# Editing a nanobody against a DUF3168 protein

The target is a DUF3168 domain-containing protein from Microbacteriaceae: MPGVELASVDELVYGFLSARVPVPVRTVVPASRPASFVRAWRTGGTTLNRVLDEPIVTVQAWASTAAEAEEIARLCHFAFLNEYTAMPLVRGVETVAGPYSDPDPDSQSPRYSLSVRMRVRAG

Starting nanobody, numbered sequentially rather than by an antibody scheme: QVQLQESGGGLVQAGGSLRLSCAASGSISGIFAEGWYRQAPGKQRELVAVIGRVFTRYADSVKGRFTISRDNAKNTVYLQMDSLRPEDTAVYYCNAMDYDPDNRAYWGQGTQVTVSS

All structures and changes in binding described here are computed predictions, not measurements.

## G to R at position 52

The starting nanobody is the first reference, the design to beat. Its G52, in CDR2, only grazes target E71. What happens when it becomes R?

A large loss is predicted. No reliable pose emerges, perhaps because a long side chain has no room against the target helix.

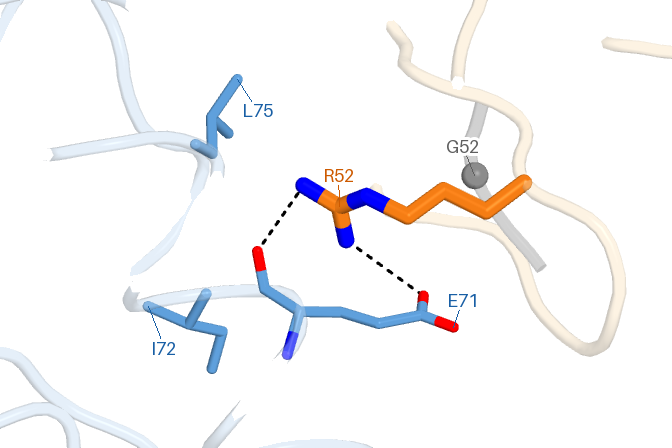
G to R at position 52 near target E71, I72 and L75, with the old side chain gray, the new orange and target residues blue. Each close-up shows one of several predicted models, with close polar atoms joined by dashes; some don't hold up in repeat predictions, and the text doesn't count them.

## V to K at position 54, F to K at position 55

In CDR2, V54 rests on target A67, E68 and E71, and F55 on target P22, E71 and L75. What if both become K?

The pair is predicted to be very harmful, leaving the binder's placement uncertain. Despite the acidic neighbors, charge probably cannot replace nonpolar packing.

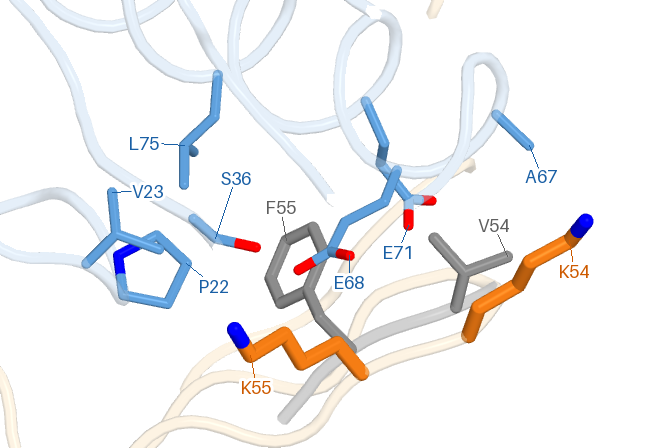
Both edits to K, overlaid on the earlier pose, near target P22, A67, E68, E71 and L75.

## F to Q at position 32, N to H at position 103

CDR1's F32 lies against target R74, L75 and F78. CDR3's N103 touches target L81 and has a backbone hydrogen bond with N82. How do Q and H fare in their places?

They are predicted to destabilize the complex severely. No dependable pose results; losing the aromatic ring is a plausible cause, though neither edit is isolated.

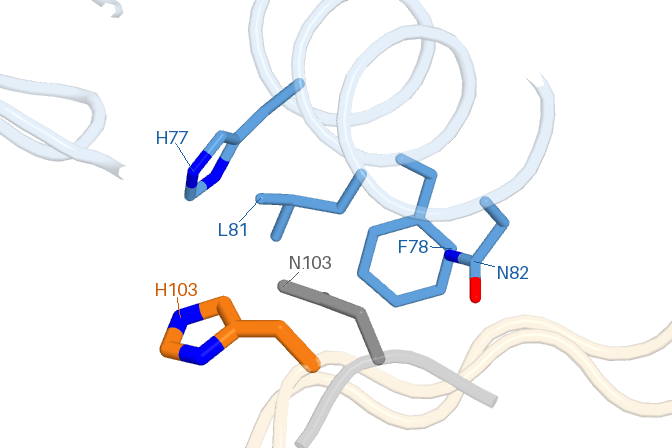
N to H at position 103, near target L81 and N82.

## F to L at position 55, N to S at position 103

Binder F55 meets target P22, E71 and L75, while binder N103 meets L81 and N82. What follows from shrinking them to L and S?

The result is a predicted gain, and both edits enter the reference. L55 fits against target E68, E71 and I72, with a backbone hydrogen bond to E71. S103 keeps the old contacts and adds hydrogen bonding to target N82. Either could explain the gain.

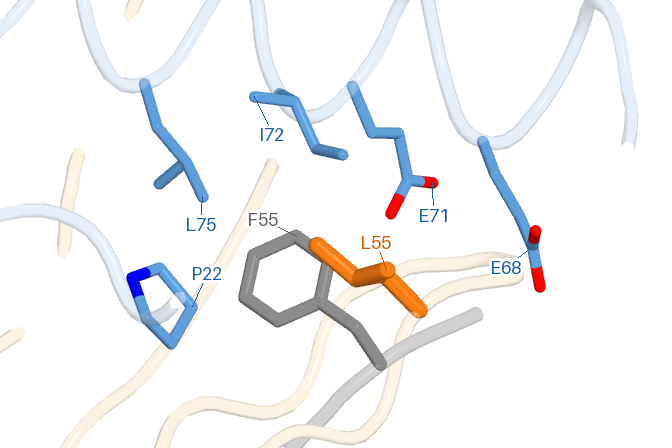
F to L at position 55, among target P22, E68, E71, I72 and L75.

## R to S at position 53, Y to D at position 99

CDR2's R53 has a backbone hydrogen bond to target E71. CDR3's Y99 leans on target R74 and H77, hydrogen bonding to the latter. What do S and D do here?

Together they are predicted to be helpful, and both are carried forward. S53 retains the backbone bond. D99 forms a salt bridge with target R74, hydrogen bonds to H77 and touches F78. Charge pairing may drive the gain, but the edits are not tested separately.

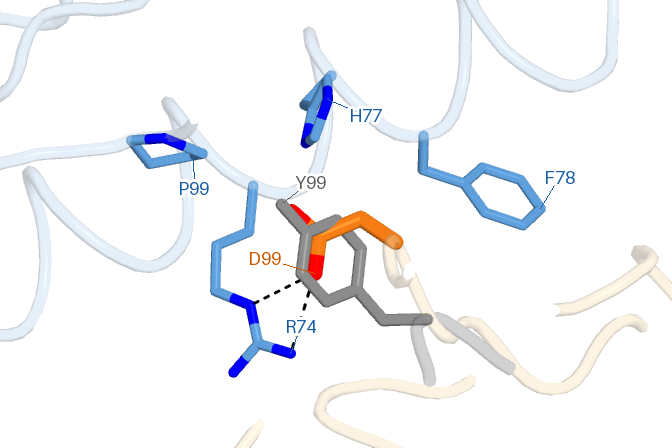
Y to D at position 99, with target R74, H77, F78 and P99.

## P to L at position 101

P101 in CDR3 just brushes target L81 and T95. How does L compare?

It is predicted to be harmful. L101 finds no stable contact, and binder D99 loses its hydrogen bonds to target H77. The rigid P may help shape the loop.

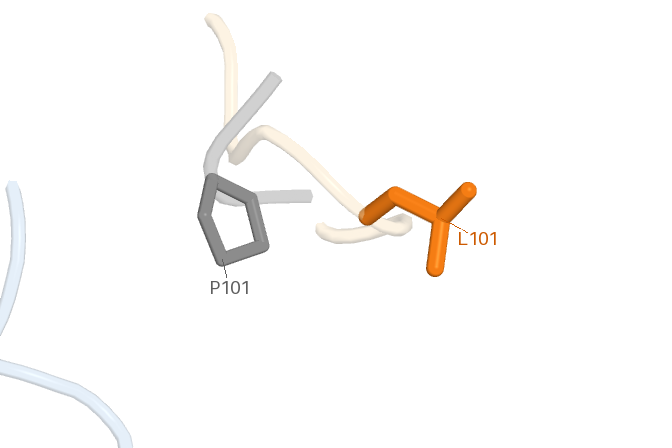
P to L at position 101, with the old binder overlaid on the new pose.

## A to M at position 105

CDR3's A105 sits against target F78 and N82. What does the longer M change?

The edit is predicted to be harmless but no improvement, so the reference keeps A. M105 also reaches target E83, while binder D99 loses contact with target H77, possibly offsetting any benefit.

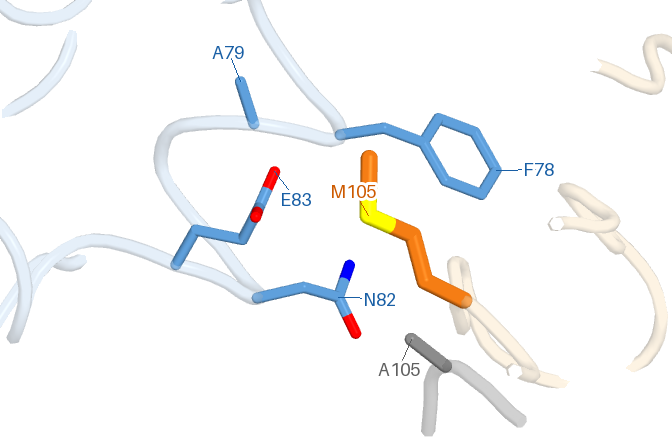
A to M at position 105, beside target F78, N82 and E83.

## V to K at position 54, S to H at position 103

Binder V54 contacts target A67, E68 and E71, and binder S103 now only skims N82. What if they become K and H?

A loss is predicted. K54 keeps target A67 and E71 but misses E68, and H103 has no steady partner. Poorer packing at position 54 may contribute, though either edit could be responsible.

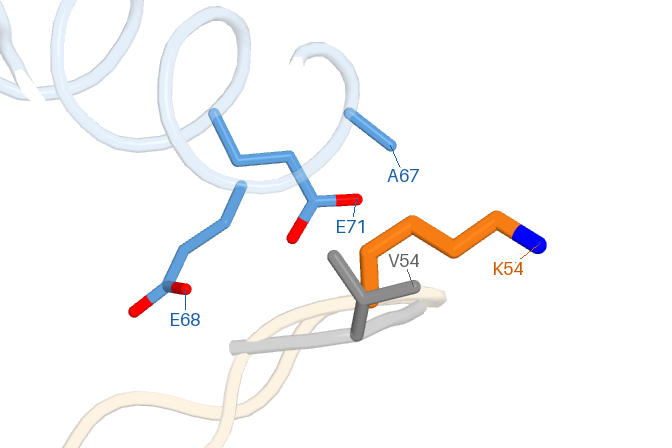
V to K at position 54, beside target A67, E68 and E71.

## L to N at position 55, R to S at position 104

Binder L55 nestles against target E71 and I72, whereas CDR3's R104 hardly reaches target N82. What is the effect of N and S, respectively?

They are predicted to destabilize the complex greatly. The pose shifts, N55 merely grazes target E68 and E71, and S104 remains peripheral. Lost nonpolar packing at position 55 seems the likelier cause.

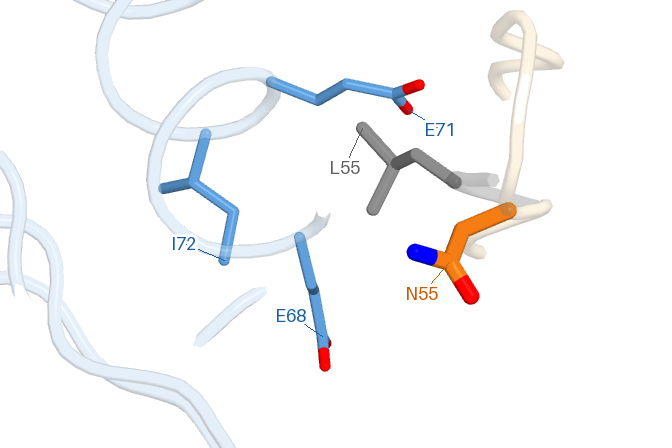
L to N at position 55, near target E68, E71 and I72.

## D to Q at position 99

Binder D99 pairs with target R74 and hydrogen bonds to H77. How does neutral Q perform?

This step brings a predicted loss. Q99 makes only glancing contact with target R74, suggesting that the charge and short reach of D suit this site.

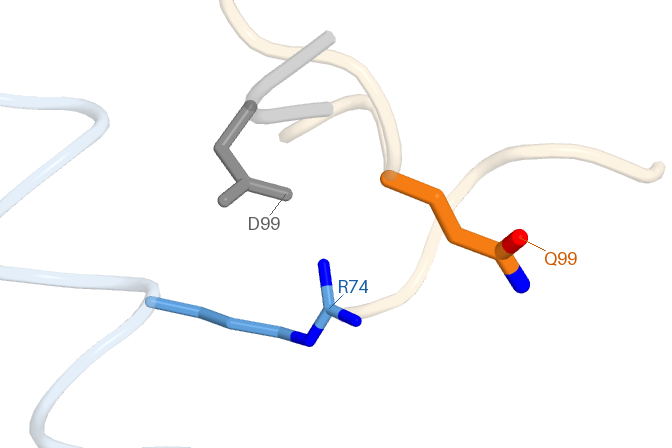
D to Q at position 99 near target R74, with the old binder overlaid on the new pose.

## R to F at position 57

CDR2's R57 touches target P22 and V23, hydrogen bonds to S36 and forms a salt bridge with E68. What happens with F instead?

The predicted gain is large, and F57 joins the reference. Its ring lies along target A19, R20, V21 and P22, while framework Y37 gains a hydrogen bond to target E83. Covering this mostly nonpolar stretch apparently outweighs the lost polar bonds.

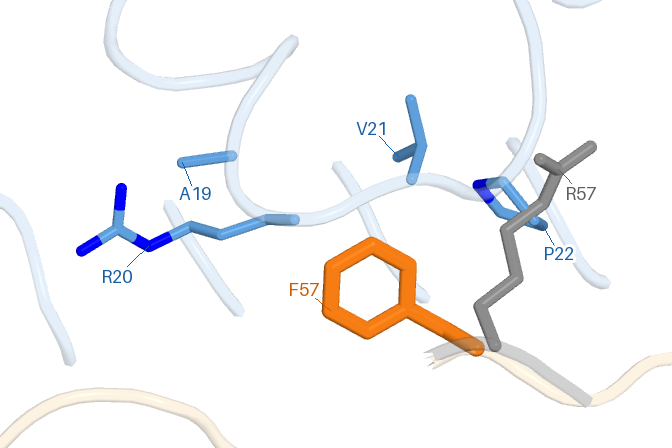
R to F at position 57 by target A19 through P22, with the old binder overlaid on the new pose.

## F to V at position 32, L to F at position 55

Binder F32 covers target R74, L75 and F78, and binder L55 now meets P22, E71 and I72. What if the first shrinks to V and the second returns to F?

The combination is predicted to be very harmful and yields no trustworthy pose. Since the starting design accommodates F55, V32 is the stronger suspect.

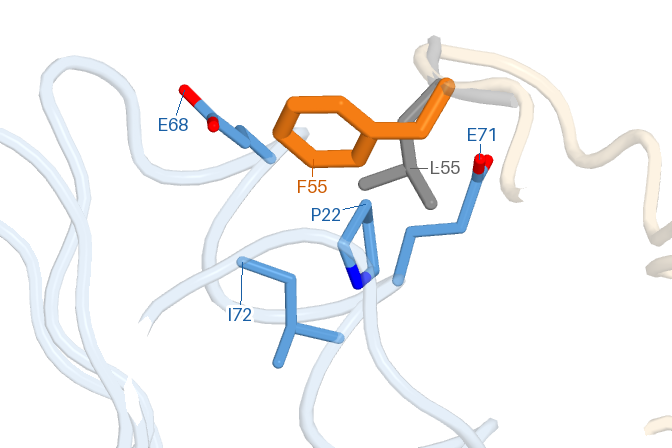
L to F at position 55, overlaid on the earlier pose, near target P22, E68, E71 and I72.

## F to W at position 32, L to G at position 55

With binder F32 on target R74, L75 and F78, and binder L55 on P22, E71 and I72, what do W and G bring?

A severe loss is predicted, with no clear placement. W may crowd the helix, G may leave a gap, or both.

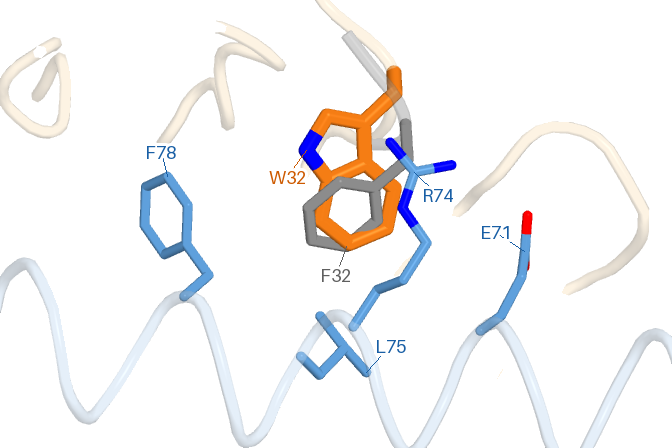
F to W at position 32, near target R74, L75 and F78.

## F to Y at position 32

Binder F32 presses against target R74, L75 and F78. What does the added hydroxyl of Y do?

It is predicted to destabilize the complex. Y32 touches target R74 and hydrogen bonds to its backbone, but leaves L75 and F78. The bond probably fails to repay the lost hydrophobic contact.

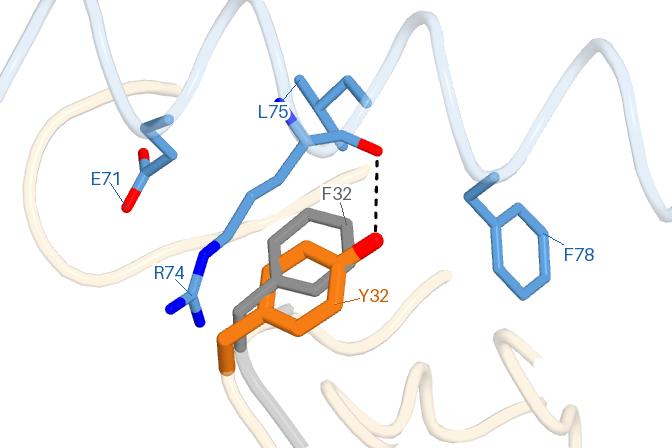
F to Y at position 32, with target E71, R74, L75 and F78.

## G to F at position 52, A to I at position 96

Binder G52 lightly touches target E71, as CDR3's A96 does target F78. How do the bulkier F and I fare?

They bring a large predicted loss. F52 reaches target E71 and L75, and I96 stays marginal. The pose moves and binder F32 loses target L75 and F78, suggesting that F52 acts as a wedge.

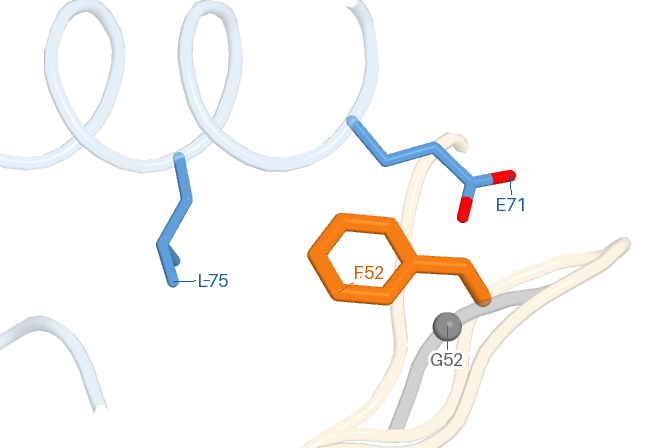
G to F at position 52, beside target E71 and L75.

## V to N at position 50, G to L at position 52

In CDR2, V50 rests on target L75 and G52 skims target E71. What comes of substituting N and L?

These edits are predicted to be very harmful. L52 contacts target E71 and L75, but N50 scarcely reaches L75, and binder G30 and D99 lose backbone hydrogen bonds to the target. Crowding and added polarity may both contribute.

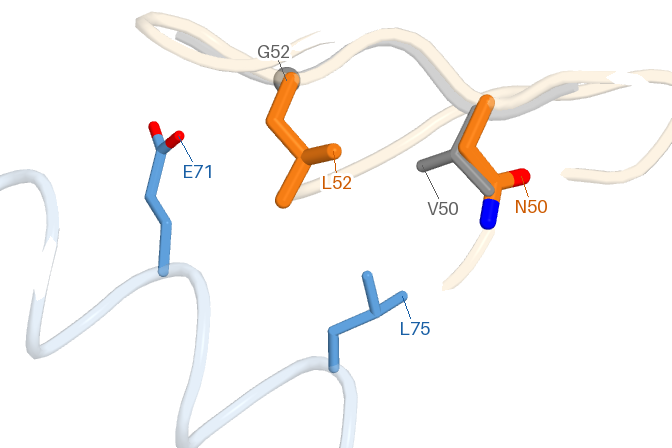
V to N at position 50 and G to L at position 52, near target E71 and L75.

## What this target wants from a binder

The best design overall, a large predicted gain over the start, carries S53, L55, F57, D99 and S103: QVQLQESGGGLVQAGGSLRLSCAASGSISGIFAEGWYRQAPGKQRELVAVIGSVLTFYADSVKGRFTISRDNAKNTVYLQMDSLRPEDTAVYYCNAMDDDPDSRAYWGQGTQVTVSS

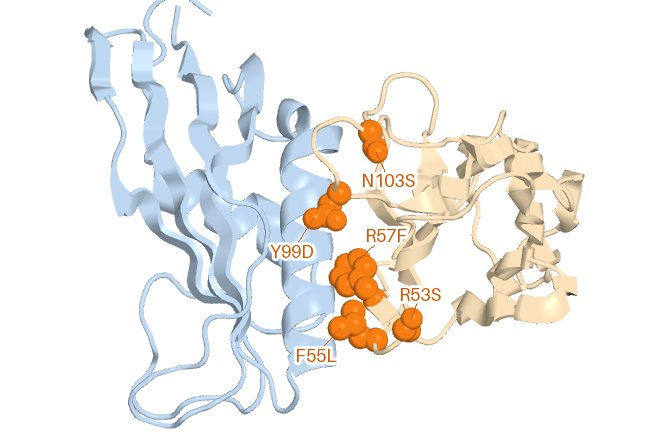
The final complex, with the target pale blue, the binder pale orange and the changed side chains as orange spheres.

The predictions favor nonpolar cover for target L75 and F78, supplied by binder F32, V50, M97 and A105. At position 32, even Y is a poorer fit than F. In CDR2 they favor aliphatic V54 and L55, backbone hydrogen bonds to target E71, and aromatic F57 over target A19 through P22. In CDR3 they favor short, acidic D99 beside target R74 and H77, with P101 retained.

They argue against bulk at binder position 52 and, less certainly because those edits come in pairs, against K at position 54 or polar side chains at positions 50 and 55.